# Improving a Nanobody Against a Streptomyces DUF402 Protein, Edit by Edit

The target is a DUF402 domain-containing protein from Streptomyces, and the binder is a nanobody, numbered here straight along its chain.

Target sequence: MTDRPMELRGFAAALAVRLPGTWTSHYHQHAAYPEQFALGNRVWDLGHVHWAVTQFVLRHDAELNGSHGQRLYVIERPLKPGQFLVTPLQPSVEIDYFDDVDEPSGIAVPGDPARAAAAVARRLLPRYQHALAAVRRNSPTARTGQPAPSTRNTLPLADGLPTRPSSGHAPYLR

Starting binder sequence: DVQLQASGGGSVQAGGSLRLSCVASQNLSIFYYLGWYRQVPGSQRERVALIESFTTTYAGSVEGRFTISRDNAKNSIYLQMNNLKPEDSAVYYCRAQRSRSYWGQGTQVTVSS

Computed backbone of the complex, before any changes:
Amino acid sequence: MTDRPMELRGFAAALAVRLPGTWTSHYHQHAAYPEQFALGNRVWDLGHVHWAVTQFVLRHDAELNGSHGQRLYVIERPLKPGQFLVTPLQPSVEIDYFDDVDEPSGIAVPGDPARAAAAVARRLLPRYQHALAAVRRNSPTARTGQPAPSTRNTLPLADGLPTRPSSGHAPYLR
Amino acid sequence: DVQLQASGGGSVQAGGSLRLSCVASQNLSIFYYLGWYRQVPGSQRERVALIESFTTTYAGSVEGRFTISRDNAKNSIYLQMNNLKPEDSAVYYCRAQRSRSYWGQGTQVTVSS
Repeated sequence: MTDRPMELRGFAAALAVRLPGTWTSHYHQHAAYPEQFALGNRVWDLGHVHWAVTQFVLRHDAELNGSHGQRLYVIERPLKPGQFLVTPLQPSVEIDYFDDVDEPSGIAVPGDPARAAAAVARRLLPRYQHALAAVRRNSPTARTGQPAPSTRNTLPLADGLPTRPSSGHAPYLR
Repeated sequence: DVQLQASGGGSVQAGGSLRLSCVASQNLSIFYYLGWYRQVPGSQRERVALIESFTTTYAGSVEGRFTISRDNAKNSIYLQMNNLKPEDSAVYYCRAQRSRSYWGQGTQVTVSS
């Protein structure tokens, strides 16, 4: 029928139904250039996906929503027709919860949704879920069940003071 | 590794102005968050101003008087402080964060009544 790459809306929907767990897709057509930064500024990738968002006019993007607040961002790969970029979005939490959390970063995937889903599940989701767990361990709610790391990361010292920190956070005692 | 060098502090009369500068050893676009914090000895550190994407936010005590900005060509973050008050006296620290936080060494601001 057609040799053309799958369009973003259809690709995002096809990806969502193939990922492990339950995912929904949401497609956005941008009426103006600044609209791409509503999601694009939240990408948890300061490398390739950040470059794509800041250096190109995207015209549209898509978001996949999964369980437990998981959010993936999907765009066409600039300069590579038929390929897509998939990256996690940062959770909406306090900035300090990201301390010492390795960014999961995005990946480039082929335009075939089955191959793309396999790549996302194998290469992206484990890093993303690890990063989310790390953010949650830094939150006050998660830390009520753990003794804080001993050394210097008491509540006042947990703000990343420019003084010489002791190793780790002091015990979180609440 | 990333290094931040803060400068621009000094002594000023109440009602005066200062502009703090912070030069990063890396392009600022590699950071999710850029900010200024301040601390008086014996007190908790306070977030003064933050850049997150298109959004700037300020502590209520400085809103309308302070302006955070960035110059990507110079790898620099600025804090313009106007209508300074004695309670603004503190050591001011810049912060840049991607995975970990990087801090400037601090610059003293002293406001006389």

Structures and affinity changes alike are computed, not measured: each change is a prediction drawn from how a model rates the variant's interface.

## Trial 1: Y32A and Q97W

Changing Y32 in CDR1 to alanine and Q97 in CDR3 to tryptophan is expected to reduce affinity greatly, so the baseline stays as it is. In the baseline, Y32 packs on the target's W44, L46 and Q90 and hydrogen-bonds to E103 and the backbone of D45. Q97 hydrogen-bonds to D99 and the backbone of I95. The model finds no trustworthy pose for the pair, so no new contacts can be read. Alanine is probably too small to replace the tyrosine, though the trial cannot separate the two edits.

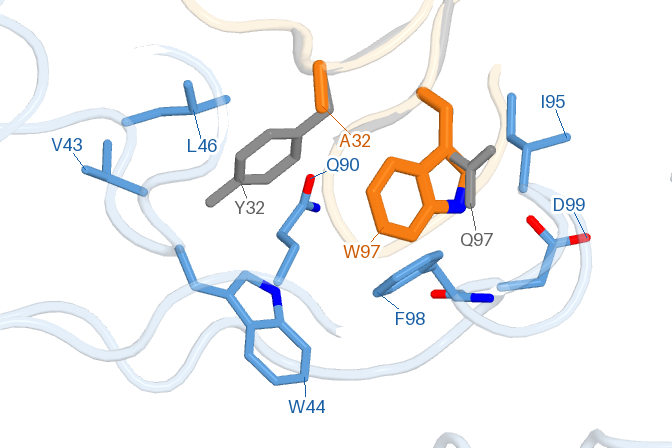
Y32A and Q97W, with the old side chains in gray, the new ones in orange and target residues including W44, L46, Q90, I95 and D99 in blue, laid onto the earlier pose. Each close-up shows one of several predicted models, with close polar atoms joined by dashes; some don't hold up in repeat predictions, and the text doesn't count them.

## Trial 2: L50G and R100Y

With L50 in CDR2 made glycine and R100 in CDR3 made tyrosine, affinity is expected to fall sharply, and neither edit is kept. L50 packs on the target's I95, while R100 only grazes D100. The variant's placement is too uncertain to interpret. Glycine has no side chain to cover I95, which may contribute, but the share of each edit is unknown.

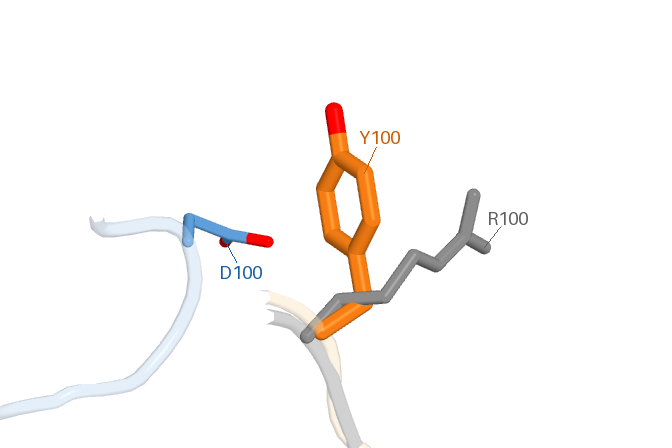
R100Y beside the target's D100, laid onto the earlier pose.

## Trial 3: Y32L and R100Y

Y32 becomes leucine here, again alongside R100Y, and the combination is expected to reduce affinity by a large margin. The baseline is unchanged. Leucine is greasy enough to pack near W44 and L46, but it cannot form the hydrogen bonds that Y32 makes to E103 and the backbone of D45. That is a plausible reason, not a proven one: the modelled pose is unreliable, and R100Y is present too.

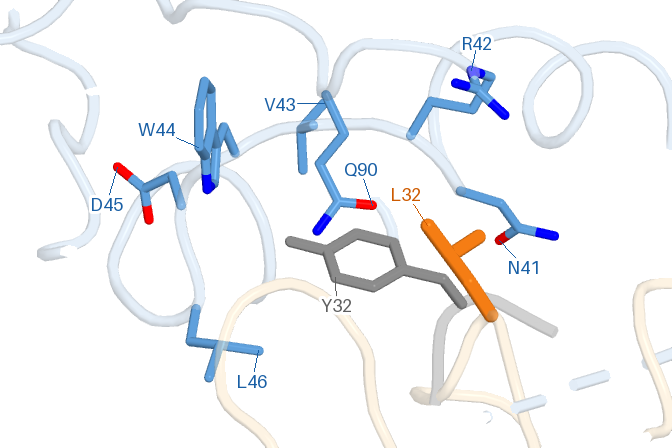
Y32L near the target's W44, D45, L46 and Q90.

## Trial 4: Y33W and T57G

Replacing Y33 in CDR1 with tryptophan and T57 in CDR2 with glycine is expected to enhance affinity greatly, and both edits enter the baseline. Y33 hydrogen-bonds to the target's Q90 and packs on I95 and F98. W33 gives up that hydrogen bond but packs on all three residues, perhaps because its aromatic surface is larger. Position 57 goes from no steady contact to a light touch on L155 and P156. The binder also shifts: Y32 now packs on D45, and F54 packs on L161 and gains a hydrogen bond from its backbone to N41. The gain belongs to the pair, since neither edit is tested alone.

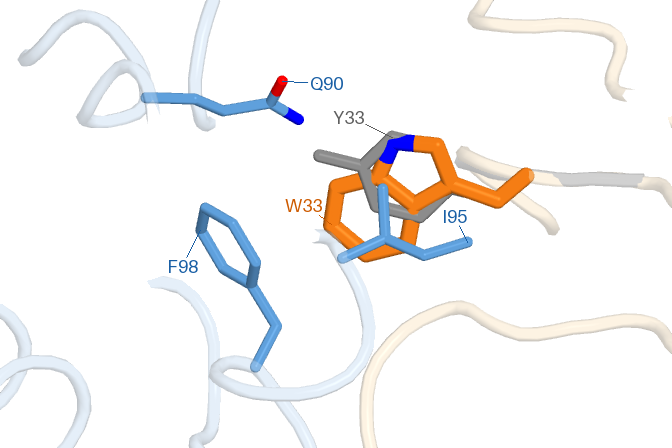
Y33W against the target's Q90, I95 and F98, with the old binder laid onto the new pose.

## Trial 5: F54Y and S99G

F54 in CDR2 turns to tyrosine and S99 in CDR3 to glycine, a pairing expected to reduce affinity greatly; the baseline holds. F54 sits among the target's F37, G40, N41, H50, T54, L161 and P162, and its backbone hydrogen-bonds to N41 and L161. The side chain of S99 hydrogen-bonds to D102 and the backbone of V101. Glycine cannot make those side-chain bonds, which may matter, but the model offers no dependable pose and the edits are not separated.

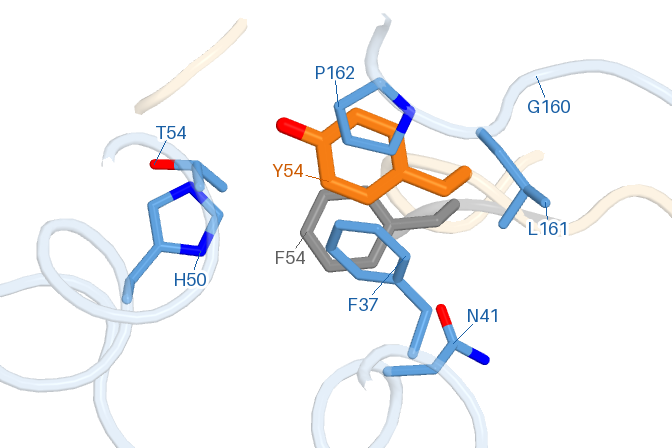
F54Y near the target's F37, N41, H50, T54, L161 and P162, laid onto the earlier pose.

## Trial 6: S101V

Putting valine in place of S101, in CDR3, is expected to reduce affinity greatly, so serine remains in the baseline. The side chain of S101 hydrogen-bonds to the target's D99; V101 only brushes it. Valine has no hydroxyl, so it likely leaves this charged residue without a polar partner. The binder also moves, losing L50's packing on I95 and F54's backbone hydrogen bond to N41, as well as the bond from S53 to the backbone of N41.

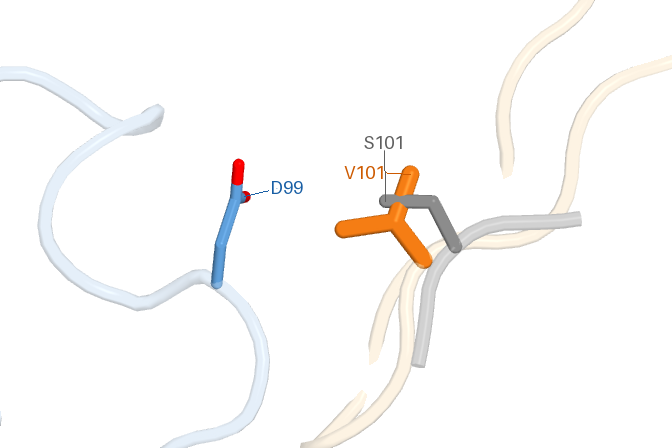
S101V beside the target's D99.

## Trial 7: W33Y and S99G

This trial returns position 33 to tyrosine and makes S99 glycine. Together they are expected to reduce affinity by a wide margin, and the baseline keeps W33 and S99. W33 packs on the target's Q90, I95 and F98, while S99 hydrogen-bonds to D102 and the backbone of V101. No believable pose emerges to show what replaces these contacts. Tyrosine's smaller ring system may cover the patch less well, but S99G could equally be responsible.

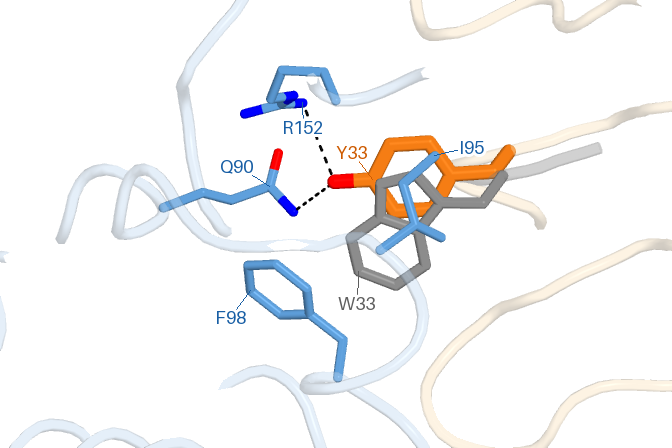
W33Y near the target's Q90, I95, F98 and R152.

## Trial 8: R95Y

Exchanging R95 in CDR3 for tyrosine is expected to cost a great deal of affinity, and the baseline retains the arginine. R95 forms salt bridges with the target's D96 and D99. Tyrosine is neutral and cannot form them, which probably explains the fall, although the variant's own pose is too unsure to confirm it.

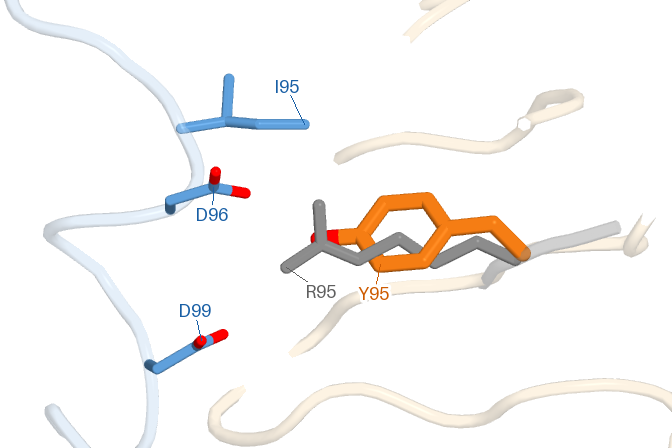
R95Y near the target's I95, D96 and D99, laid onto the earlier pose.

## Trial 9: F54Y

Tested alone, F54Y is expected to reduce affinity greatly; F54 stays in the baseline. Y54 still packs on the target's F37, N41 and T54, but contacts with G40, H50, L161 and P162 disappear, as do the backbone hydrogen bonds to N41 and L161. The binder shifts, and Y32 no longer packs on D45. The edit adds just one hydroxyl, so its polarity or bulk may fit this largely nonpolar site poorly.

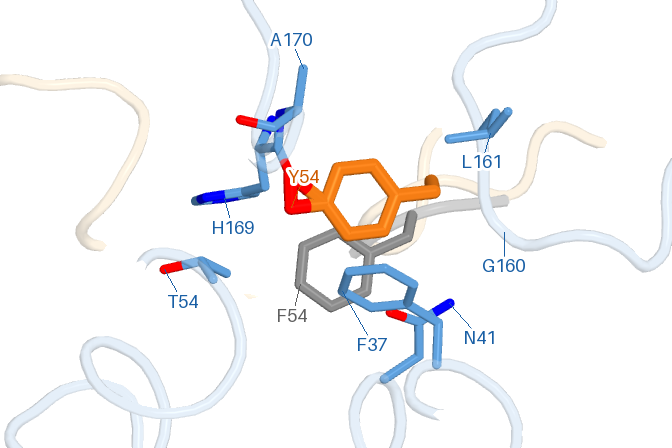
F54Y near the target's F37, N41, T54, L161 and H169.

## Trial 10: F31L

A large drop in affinity is expected when F31, in CDR1, becomes leucine, so the edit is dropped. F31 makes only slight contact with the target's L46, and the variant has no settled pose. These contacts do not explain so large an effect.

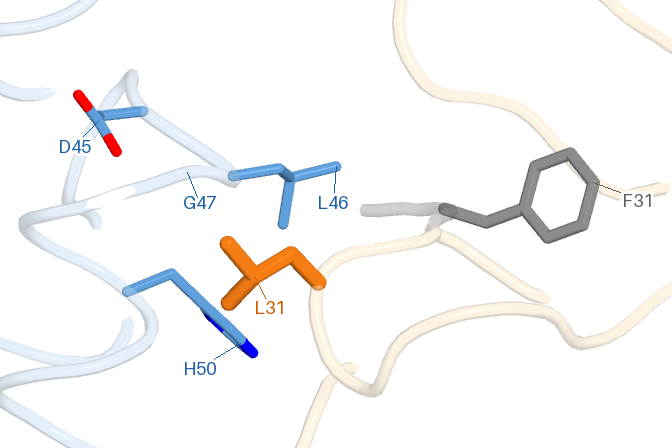
F31L near the target's D45, L46, G47 and H50, laid onto the earlier pose.

## Trial 11: G57E and S101G

Glutamate at position 57 in CDR2, combined with glycine at position 101 in CDR3, is expected to reduce affinity, and the baseline does not change. E57 packs on the target's N153, where G57 had only touched L155 and P156. G101 loses the hydrogen bond to D99, as expected for a residue without a side chain. The binder shifts and S99 loses its bond to D102. The new contact does not make up for the losses, but blame cannot be divided.

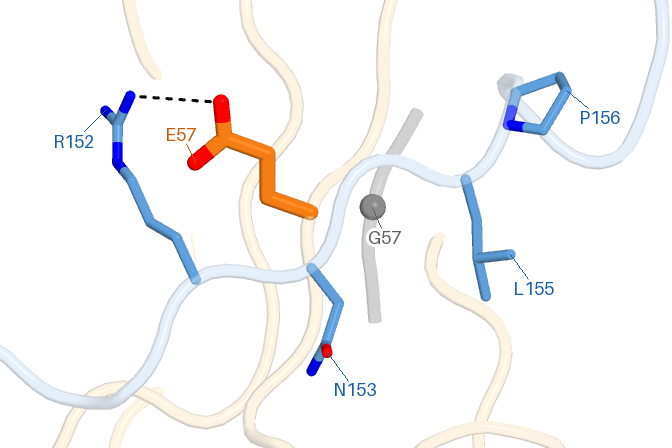
G57E near the target's R152, N153, L155 and P156.

## Trial 12: E52Q and S99N

Glutamine for E52 in CDR2 and asparagine for S99 in CDR3 are together expected to enhance affinity, and both join the baseline. E52's salt bridge with the target's R42 is gone; instead, Q52 hydrogen-bonds to Q90 through its side chain and to N41 through its backbone. N99 keeps a side-chain hydrogen bond to D102 and pairs backbone to backbone with D100, while S99's bond to the backbone of V101 is lost. Q97 newly packs on I95, but Y32 loses a bond to the backbone of L46. Asparagine's longer polar side chain may suit D102, though the edits are not separated.

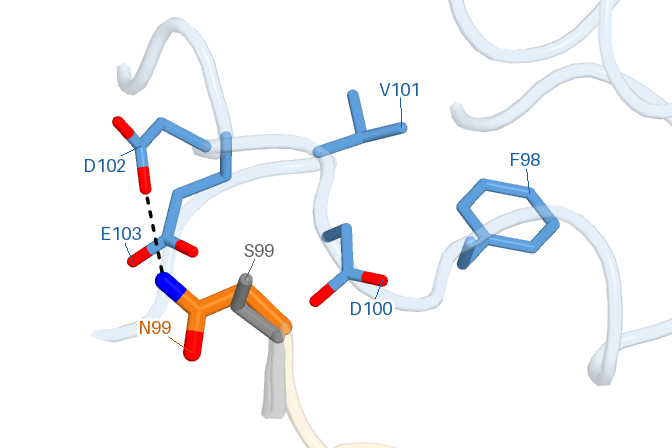
S99N near the target's F98, D100, V101, D102 and E103.

## Trial 13: T55I and N99R

When T55 in CDR2 becomes isoleucine and N99 becomes arginine, affinity is expected to go down, and the baseline remains in place. R99 gains a salt bridge with the target's D102 and keeps its backbone pairing with D100. I55 packs on N41 but loses T55's hydrogen bond to it, since isoleucine has no polar group. S101 also loses its backbone bond to D99. The added salt bridge evidently does not offset the rest.

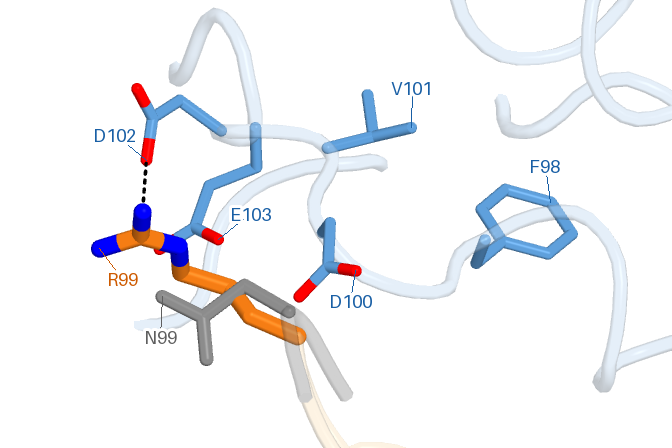
N99R near the target's F98, D100, V101, D102 and E103.

## Trial 14: F54M and Q97V

Methionine at position 54 and valine at position 97 are jointly expected to reduce affinity greatly, leaving the baseline untouched. M54 packs on the target's F37 and H169, losing T54 and the backbone bond to N41. V97 barely meets I95 and, being nonpolar, cannot replace Q97's side-chain hydrogen bonds to D99 and the backbone of I95. New contacts from Y58 to R164 do not rescue the pair.

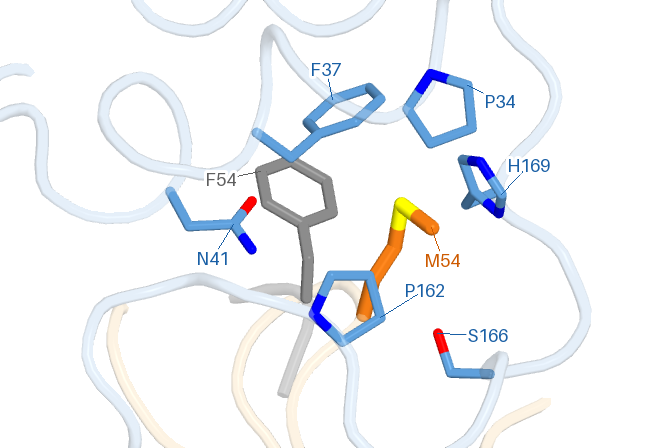
F54M near the target's F37, N41, P162 and H169, with the old binder laid onto the new pose.

## Trial 15: Y32W and R98H

Tryptophan at position 32 with histidine at position 98, in CDR3, is expected to reduce affinity greatly, so neither is adopted. Y32 packs on the target's W44, D45, L46 and E103 and hydrogen-bonds to the backbone of D45; R98 packs on L46 and forms a salt bridge with E103. Histidine is shorter and less reliably charged, so it may hold E103 less well. With no solid pose and two edits, this stays tentative.

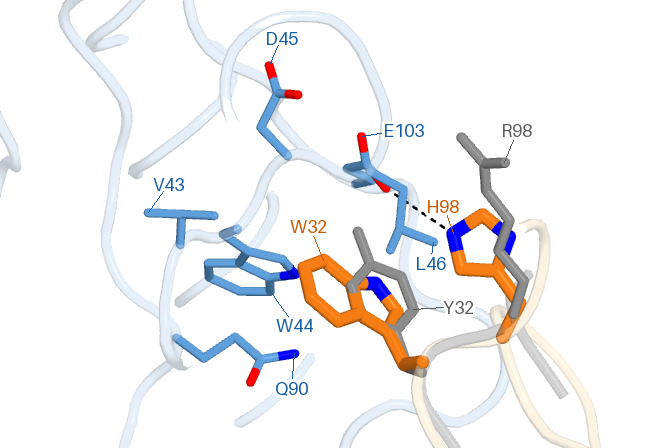
Y32W and R98H near the target's W44, D45, L46, Q90 and E103.

## Trial 16: S101L

Leucine at position 101 is expected to reduce affinity greatly, and the baseline keeps S101. L101 packs on the target's D99 and retains the backbone hydrogen bond to it, but the side-chain bond is lost, probably because leucine has no polar group. Q97's bond to D99 and S53's packing on N41 vanish too.

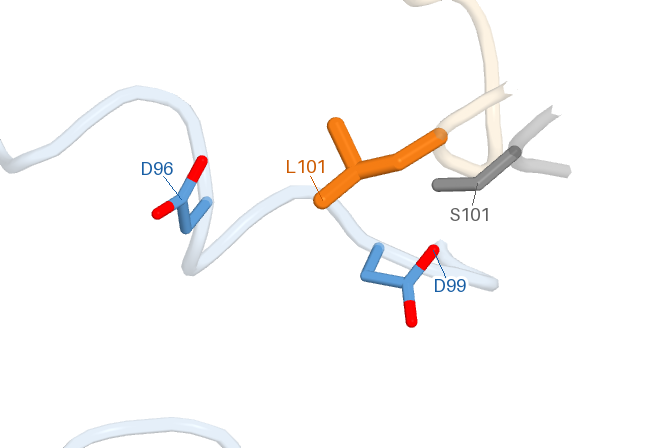
S101L near the target's D96 and D99.

## Trial 17: S53T

Turning S53 in CDR2 into threonine is expected to enhance affinity, and the edit is carried into the baseline. S53 packs on the target's N41; T53 instead hydrogen-bonds to it through its backbone. F54 gains packing on G40 and V53, while Q52 loses its bonds to N41 and Q90. The extra methyl group may help settle the loop, but the mixed contacts explain the gain only in part.

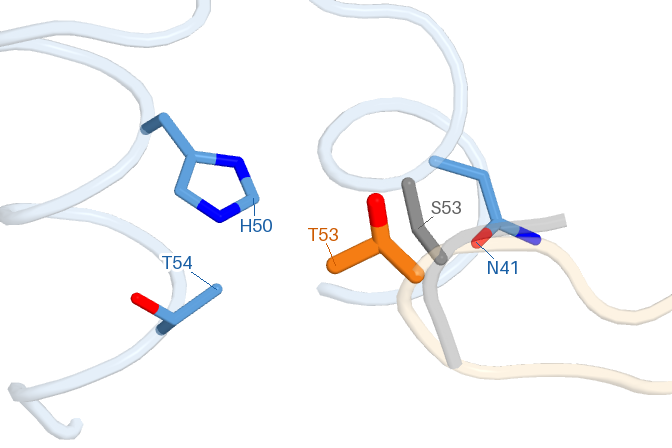
S53T near the target's N41, H50 and T54, with the old binder laid onto the new pose.

## The best design

The best design carries Y33W, T57G, E52Q, S99N and S53T, and is expected to enhance affinity greatly over the starting binder.

Final binder sequence: DVQLQASGGGSVQAGGSLRLSCVASQNLSIFYWLGWYRQVPGSQRERVALIQTFTTGYAGSVEGRFTISRDNAKNSIYLQMNNLKPEDSAVYYCRAQRNRSYWGQGTQVTVSS

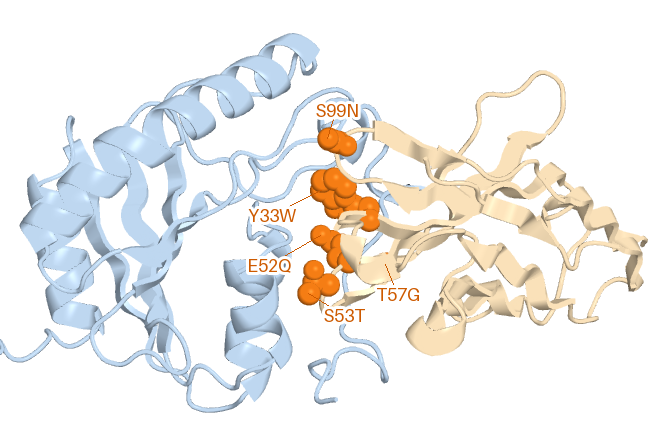
The whole complex, with the target in pale blue, the binder in pale orange and the side chains that differ from the start as orange spheres.

## What this target wants from a binder

The predictions favor aromatic side chains in two places. At position 54, phenylalanine fits around the target's F37, G40, N41, V53 and T54; tyrosine does badly even alone, and methionine does badly in a pair. At position 33, tryptophan covers Q90, I95 and F98, and it looks better than tyrosine in both directions, though always with a second edit present.

The target's acidic stretch, D96 to E103, calls for matched polar partners. R95 should keep its positive charge for D96 and D99. S101 should stay small and carry a hydroxyl for D99: valine and leucine each fail alone, and glycine fails in a pair. Asparagine at 99 is favored, while glycine and arginine there appear only in losing pairs.

Keeping Y32, L50, T55, Q97 and R98 is also favored, with less certainty, because their replacements were tried only in pairs. T53 is supported on its own. F31 is best left alone, for reasons the contacts do not show. Q52 and G57 arrived in winning pairs but make no listed contact in the final model, so their own value remains open.

Above all, avoid greasy or missing side chains where the target offers an aspartate, and avoid assuming that one new salt bridge will pay for lost contacts elsewhere.